The surface covered by this nanobody lay on a ferroxidase from Agaricomycetes, where a patch of beta sheet carrying aromatic and charged side chains met the N-terminal helix, a short helical turn and nearby loops.

Target sequence: MSKYHDLADESMDRLLESLEEIVENAEGAEDWEVDYSSGVLTLKVGEHGTYVINKQPPNMQIWLSSPTSGPKRYDYSNDNGGVWFYARDNKSLKNLLEEELKVILGNPVDVQA

Starting nanobody (VHH, 124 residues): EVQLVESGGGVVQPGGSLRLSCAASGFTFSSYKMYWYRQAAGIERELIAAINPIDFTYYVDSVKGRFTISRDNSENTMYLQMNSLRAEDTGLYYCARLNDLPQFGGFTDDDFSWGQGTLVTVSS

The predicted pose of the binder on its target:
């Protein structure tokens, strides 16, 4: 079994579960939707657009397309017990989403990845 | 000047084994993702295996379980151990280094630094 697939699948599952909780409970997210199908997670954030997050196995990465800040390509790093990190903006997948969703919602959220 | 030099190709019978090597120079080898591609006659190069700086590996389904990619950072060398070889594994095998990617776009041949290739022929 590839270490990449084990880690990426666990991260995508945690991400889906935490985003589902946000969509169902967060004030301001009443018209948001999250879906995970065929390796592609989509998070519709109302009029702000759609996040697309998918595994990219040939590069051993997780890719994110942000409607606000554009594409990100995350590599797994062993730092802090394991995070998906993008060196160009010096942020993890978790941090990028928490920062951007906090701006959209006006309140902090907890994203797991 | 990035240089990648493949070796280890040859003629082998079906079911046989070969070990390919890629000697790298001109860059900090341990910091880069490295790839093996192959090209059969008349078709475009196809990815077959990849390895990143923390030894995560990727294999296409057609070689999974038969091929093993590895790296030795102290020797600046990547390897491909190929077992249970089949006629369809015949082709020119390339070592490649993924360059720093632009902010947008997918992979093209220009996104990689390429070696010259080493020929693997599997025939009875």
């Amino acid at each position: 079994m590839s270490k990449y697939h084990d880690l990426a699948d666990e991260s995508m599952d945690r991400l889906l579960e935490s985003l589902e909780e946000i969509v169902e409970n967060a004030e301001g997210a009443e018209d948001w939707e999250v879906d995970y199908s065929s390796g592609v997670l989509t998070l519709k954030v109302g009029e702000h657009g759609t996040y697309v997050i998918n595994k990219q196995p040939p590069n051993m990465q997780i890719w994110l397309s942000s409607p606000t800040s554009g594409p990100k390509r995350y590599d797994y790093s062993n730092d802090n017990g394991g995070v998906w990190f993008y060196a160009r903006d010096n942020k993890s997948l978790k941090n990028l989403l928490e920062e951007e969703l906090k701006v959209i919602l006006g309140n902090p959220v907890d994203v797991q990845a | 000047e990035v240089q990648l030099v493949e070796s280890g190709g040859g003629v082998v019978q079906p079911g046989g084994s070969l070990r390919l090597s890629c000697a790298a120079s001109g860059f900090t080898f341990s910091s880069y993702k490295m790839y093996w591609y192959r090209q059969a006659a008349g078709i475009e190069r196809e990815l077959i295996a990849a390895i990143n700086p923390i030894d995560f590996t990727y294999y296409v389904d057609s070689v999974k379980g038969r091929f093993t990619i590895s790296r030795d950072n102290s020797e600046n060398t990547m390897y491909l151990q190929m077992n249970s070889l089949r006629a369809e594994d015949t082709g020119l095998y390339y070592c490649a280094r993924l360059n720093d990617l632009p902010q947008f776009g997918g992979f093209t041949d220009d996104d990689f630094s390429w070696g010259q290739g080493t020929l693997v022929t599997v025939s009875s």

Numbering runs sequentially along each chain and follows no antibody scheme. On the target, the site comprised K3, Y4, L7, P57, P58 and N59 in helices, M60, Q61, W63, R73, D75, Y76, W84 and Y86 in strands, and N78, A87 and R88 in loops. All structures and outcomes here were predicted by a structural model, so they are plausible but have not been checked by experiment. Each variant carried one change to the binder and was compared with the baseline, meaning the best design up to that point.

K33Y replaced a lysine in CDR1 with tyrosine. The starting design could not be placed reliably on the target, so the lysine, like all its other residues, had no assignable partners. The variant ranked worse. Its placement was also uncertain, leaving no contacts to explain the cost of trading a positive charge for a ring.

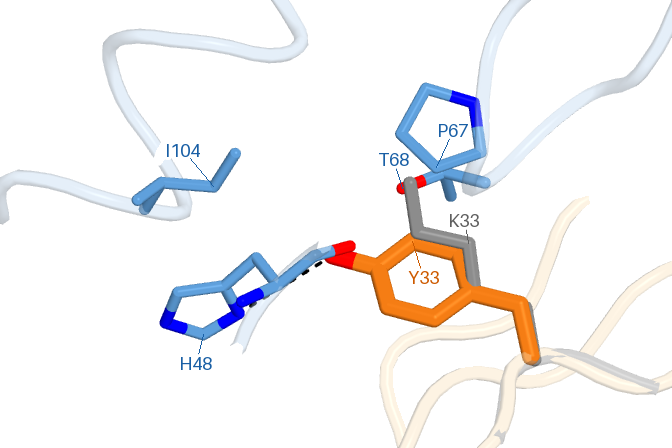
K33Y with the old binder laid onto the new pose, showing the old side chain in gray, the new one in orange and target H48, P67, T68 and I104 in blue. Only one of the repeated predictions is pictured each time, with dashes for its possible hydrogen bonds; the discussion ignores those that don't recur across predictions.

I51V shortened a CDR2 isoleucine, whose contacts were unknown, by one carbon. This ranked worse than the baseline, and the pose stayed unresolved. Position 51 usually faces into a nanobody's own fold, so valine may have supported the loop less well.

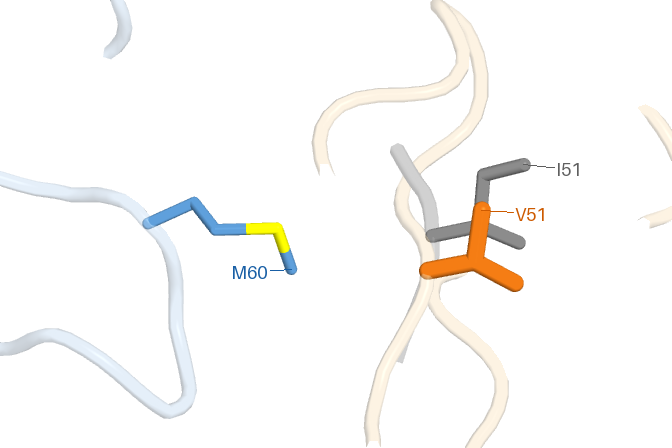
I51V beside target M60.

Y58E put a carboxylate in place of a CDR2 tyrosine with no established partner. The result was a worse rank. Glutamate offers much less flat surface for packing than tyrosine, though without a dependable pose that was only a possible reason.

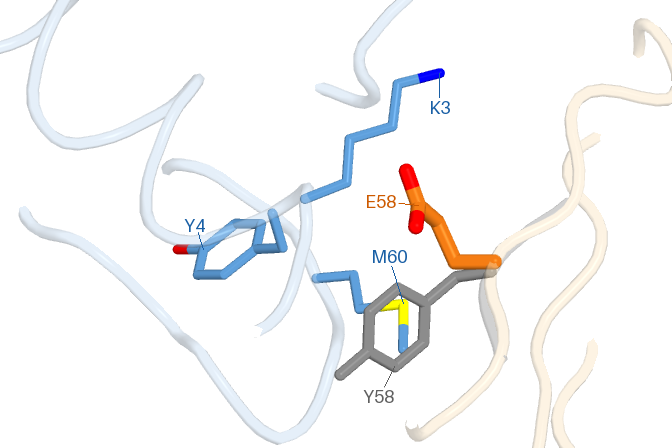
Y58E with target K3, Y4 and M60, the old binder superposed on the new pose.

In CDR3, F107G removed the whole side chain of a phenylalanine whose neighbors on the target were undefined. It ranked worse and produced no trustworthy complex. Glycine may have left too little to pack with, or made this part of the loop too mobile.

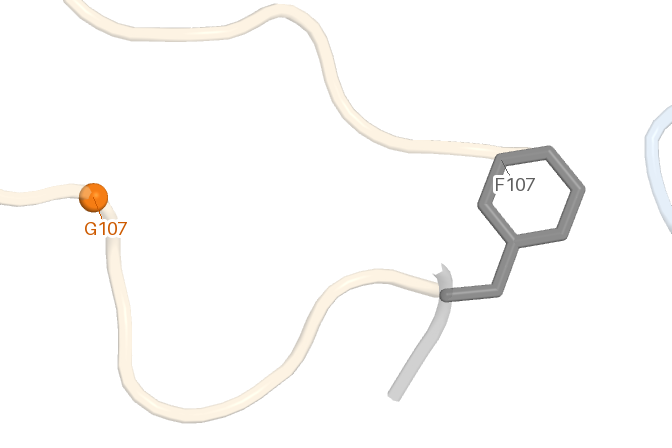
F107G, with the old binder overlaid on the new pose and no target residue near enough to draw.

I54Q exchanged a branched hydrophobic residue in CDR2, again without known contacts, for a polar amide. The glutamine version ranked worse. Its docking remained doubtful, so a need for nonpolar surface here was only a tentative inference.

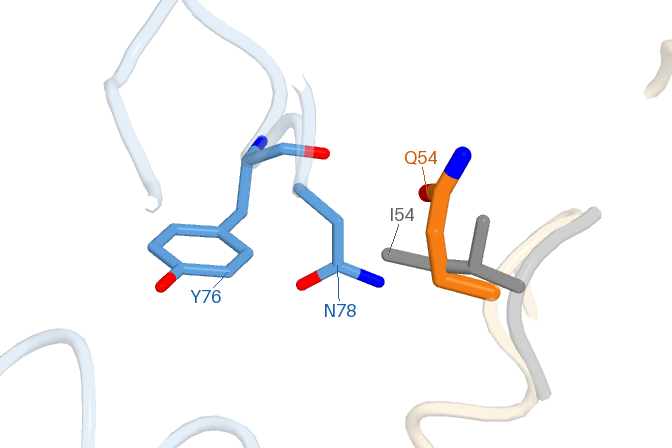
I54Q near target Y76 and N78.

N52L went the other way chemically, turning a CDR2 asparagine of undetermined role into a leucine of similar size. It ranked worse, with no settled orientation on the target. Asparagine often braces turns through hydrogen bonds that leucine cannot make, which might have mattered.

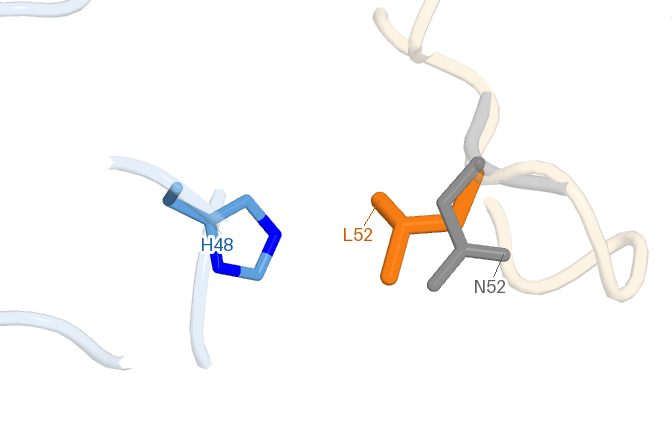
N52L and target H48, with the old binder laid onto the new pose.

F56Y added a hydroxyl to a CDR2 phenylalanine that had no defined partners in the baseline. A worse rank followed, and the tyrosine could not be located with confidence either. Burying an unpaired hydroxyl is costly, but no contacts were available to support that explanation.

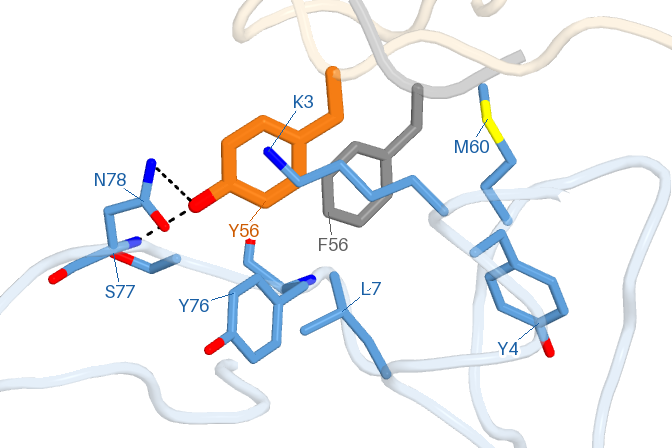
F56Y among target K3, Y4, L7, M60, Y76, S77 and N78.

K33F returned to the CDR1 lysine, still without assigned contacts, and substituted a purely hydrophobic ring. The variant ranked worse and lacked a reliable pose. Since tyrosine had fared the same way, the trouble probably lay in the lost charge or the added bulk.

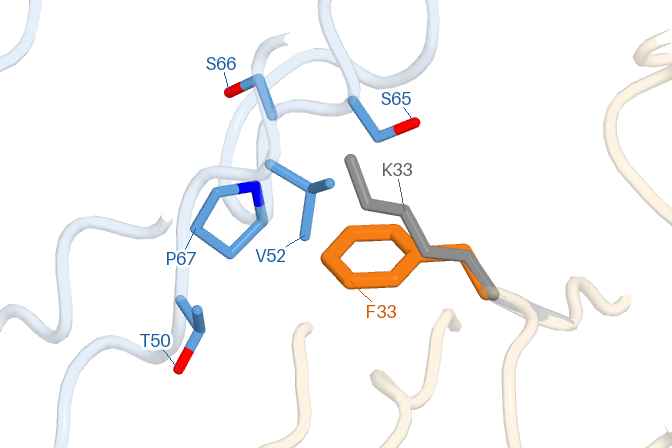
K33F with target T50, V52, S65, S66 and P67, the old binder overlaid on the new pose.

Y58P placed proline at the CDR2 tyrosine, whose partners remained unknown. This ranked worse, and no clear binding mode emerged. Proline can disrupt a strand by removing a backbone hydrogen bond donor, although loss of the aromatic ring would account for both this result and the glutamate one.

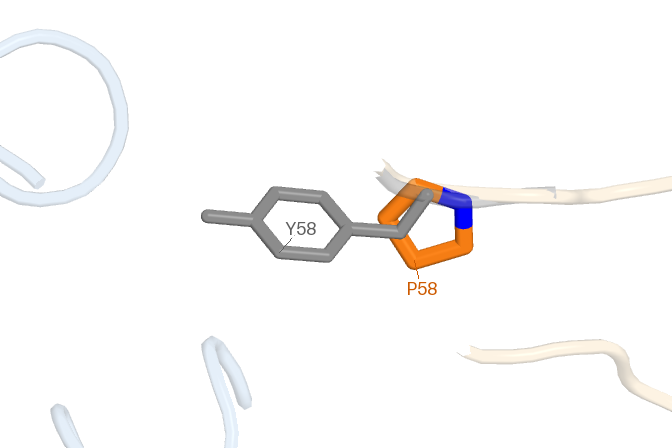
Y58P, with the old binder superposed on the new pose and no target residue within drawing range.

Y35Q swapped a CDR1 tyrosine with undetermined contacts for glutamine. It ranked worse, again without a credible placement. Both side chains can form hydrogen bonds, so the reach and rigidity of tyrosine may have been what counted.

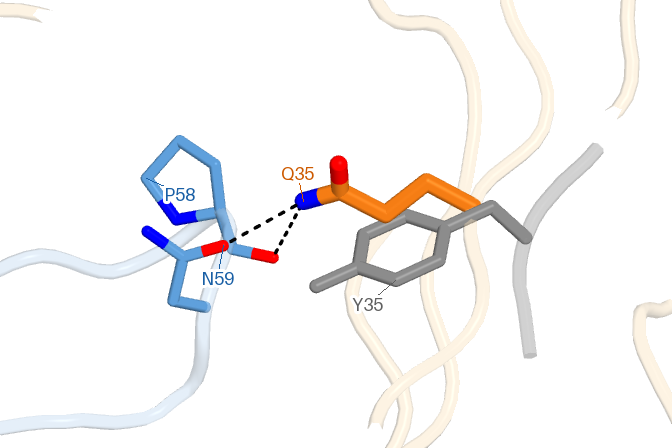
Y35Q next to target P58 and N59.

P102S replaced a CDR3 proline, for which no contacts could be assigned, with a small and more flexible residue. The rank was essentially unchanged, so the starting design remained the baseline. Serine made no lasting contact with the target and apparently added little.

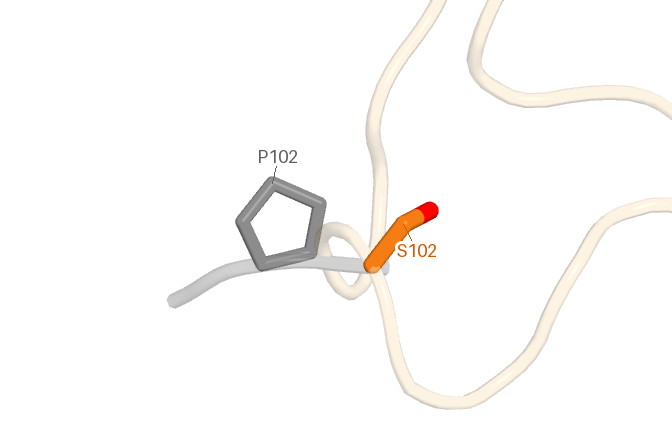
P102S, with the old binder laid onto the new pose and no target residue close enough to show.

F107L changed the CDR3 phenylalanine, still lacking defined partners, to a smaller aliphatic side chain. This variant ranked better and became the baseline. L107 rested against target N59 in the short helical turn. Taken together with the glycine result, that suggested a position needing some hydrophobic bulk, where leucine fitted more comfortably than a rigid ring.

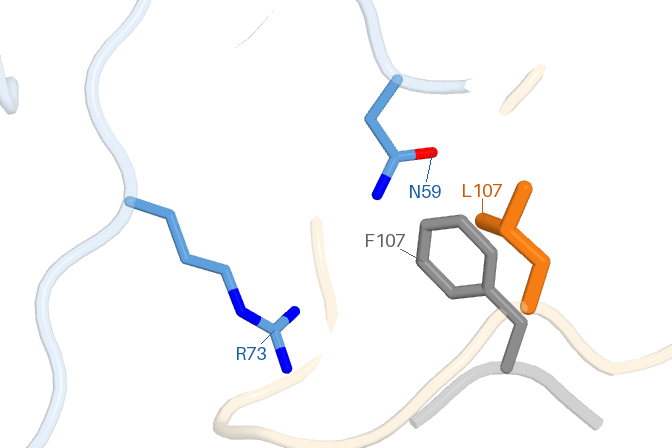
F107L with target N59 and R73.

K33N, made on the F107L background, shortened the CDR1 lysine to a neutral amide. In this baseline, K33 formed a hydrogen bond to the backbone of target N59 and a salt bridge with target D75. The variant ranked far worse, and the binder could no longer be placed with confidence. Asparagine has neither the charge to pair with aspartate nor the length of lysine, so it probably gave up both interactions. The earlier aromatic replacements had lacked that charge too.

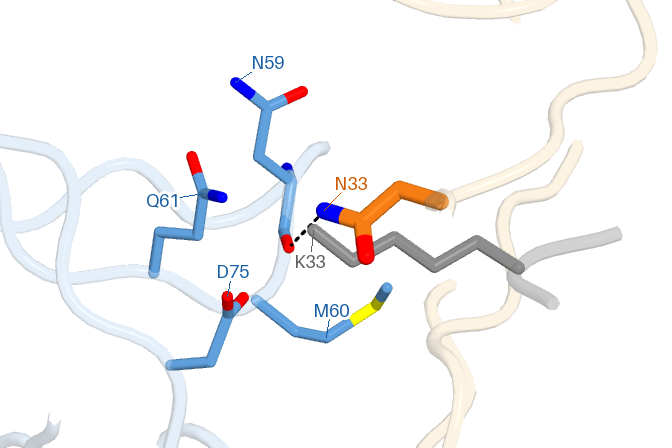
K33N with target N59, M60, Q61 and D75.

P102G substituted glycine for the CDR3 proline, which now just grazed target R73. It ranked better and was carried forward with F107L. G102 had no persistent target contact of its own, but binder F104 left target P71, packed against target Y86 and R88, and gained a backbone hydrogen bond to target R73. The likely benefit was freedom for the loop to settle differently. Serine may have offered too little of that freedom, although it was tried before F107L and so was not directly comparable.

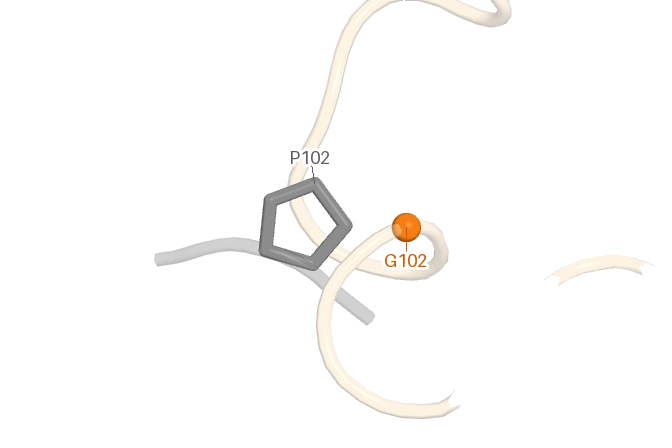
P102G, with the old binder overlaid on the new pose and no target residue near enough to include.

K33Q put a longer amide at the lysine, which still linked the backbone of target N59 to the side chain of target D75. The rank was far worse, and the pose became unreliable. Glutamine reaches further than asparagine and can donate hydrogen bonds, but it cannot form a salt bridge. Every neutral replacement tried here had lost ground, pointing to the positive charge as the probable requirement.

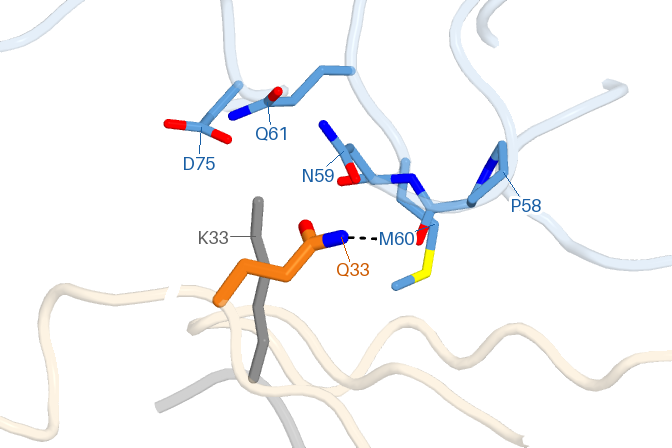
K33Q surrounded by target P58, N59, M60, Q61 and D75.

G105Y introduced a large ring at a CDR3 glycine that lightly brushed target R73. This ranked far worse than the baseline, with no dependable complex left to inspect. There may have been no room for tyrosine, or the loop may have needed backbone angles that only glycine adopts easily.

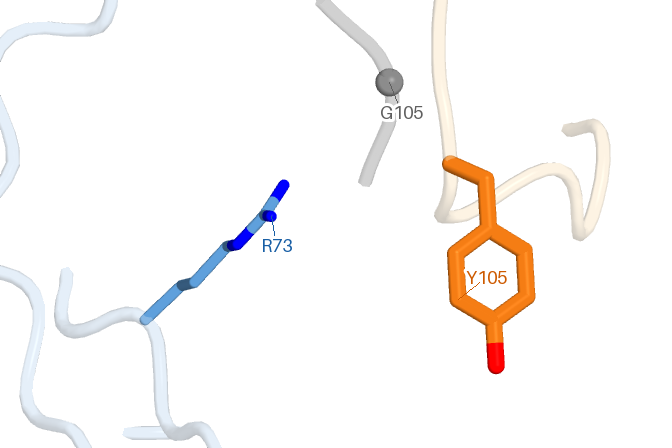
G105Y beside target R73, with the variant laid onto the earlier design's pose.

Y35D placed a short acid at the CDR1 tyrosine, which was hydrogen bonded to the backbone of target P58. The variant ranked far worse and lost its defined orientation. Aspartate was probably too short to reach that backbone, and its charge would be costly to bury. As with glutamine, being polar did not seem sufficient to stand in for tyrosine.

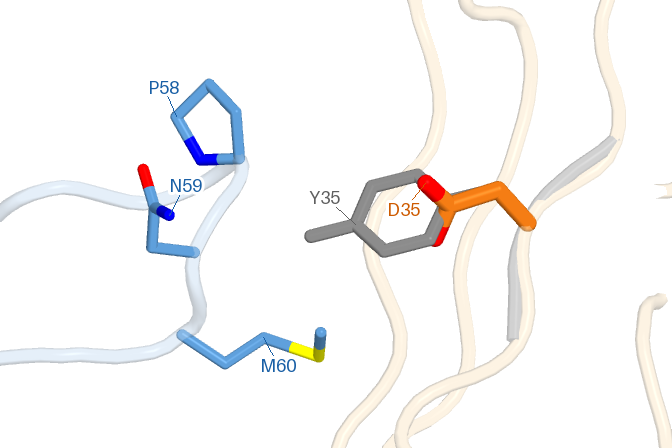
Y35D with target P58, N59 and M60, the variant superposed on the earlier design's pose.

F104E put an acid in place of the CDR3 phenylalanine that lay against target Y86 and R88 and bonded through its backbone to target R73. It ranked better and joined F107L/P102G in the baseline. E104 kept those contacts and added a hydrogen bond to target Y86. Glutamate plausibly suited this polar, positively charged corner because its methylenes could still pack while its carboxylate complemented the tyrosine and nearby arginines.

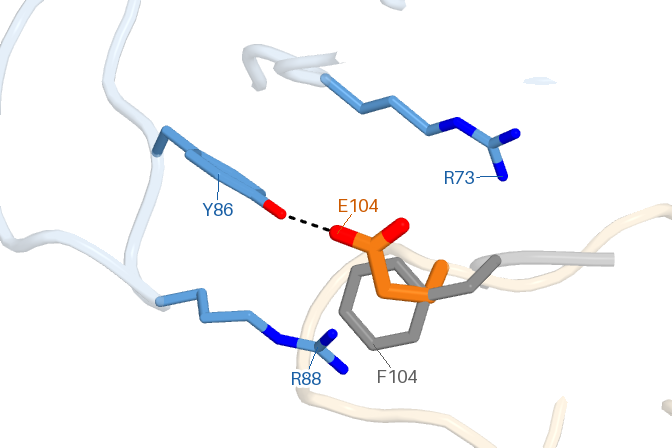
F104E with target R73, Y86 and R88.

L101N converted a CDR3 leucine with no consistent target contact into asparagine. The variant ranked better, and the change was kept. N101 only skimmed target Q61 and D75. Further along the loop, binder Q103 gained a backbone hydrogen bond to target Y86, while binder E104 lost both its hydrogen bond and its packing with that tyrosine. This exchange did not clearly explain the gain, though a polar residue may have suited the loop's surroundings better than an unengaged leucine.

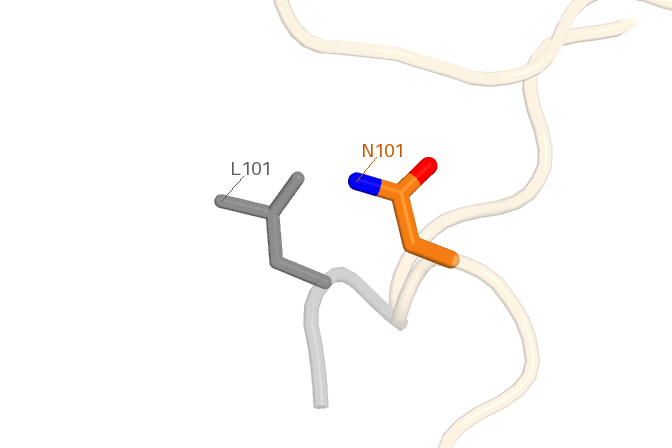
L101N, with no target residue close enough to be drawn.

The best design overall was L101N/P102G/F104E/F107L, with all its changes in CDR3. It ranked far better than the start, and its interface was predicted with confidence.

Final sequence: EVQLVESGGGVVQPGGSLRLSCAASGFTFSSYKMYWYRQAAGIERELIAAINPIDFTYYVDSVKGRFTISRDNSENTMYLQMNSLRAEDTGLYYCARLNDNGQEGGLTDDDFSWGQGTLVTVSS

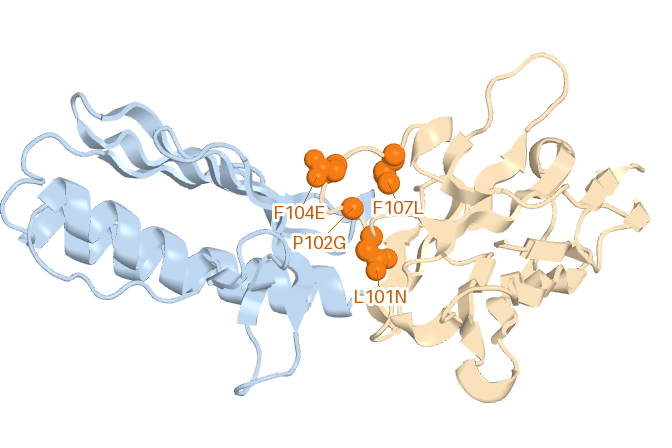
The whole final complex, with the target in pale blue, the binder in pale orange and the side chains that differ from the start as orange spheres.

For this target, the predictions favored a polar anchor in CDR1. Binder K33 supplied a long, positive side chain to target D75 and the N59 backbone, while binder Y35 reached the backbone of target P58. CDR2 provided mostly aromatic and hydrophobic packing. Binder F56 sat among target K3, Y4, L7, M60 and Y76, and binder Y58 covered target P57 and P58. Beside them, binder I54 met target Y76, and the small amide of binder N52 lay on target M60.

In CDR3, the predictions favored a medium-sized aliphatic residue at 107 against target P58 and N59, a small polar residue at 101, and glycine at 102 and 105. They also favored polar partners for target Y86 and R88. In the final model, binder Q103 packed on Y86 and hydrogen bonded to both, and binder E104 formed a salt bridge with R88.

The changes most strongly disfavored in the predictions were neutralizing binder K33, putting a short acid at 35 and adding a bulky ring at 105. Stripping the side chain from 107 and every CDR2 substitution tried, even the conservative I51V and F56Y, also ranked worse, although those comparisons lacked a reliable pose and so said less about the interface.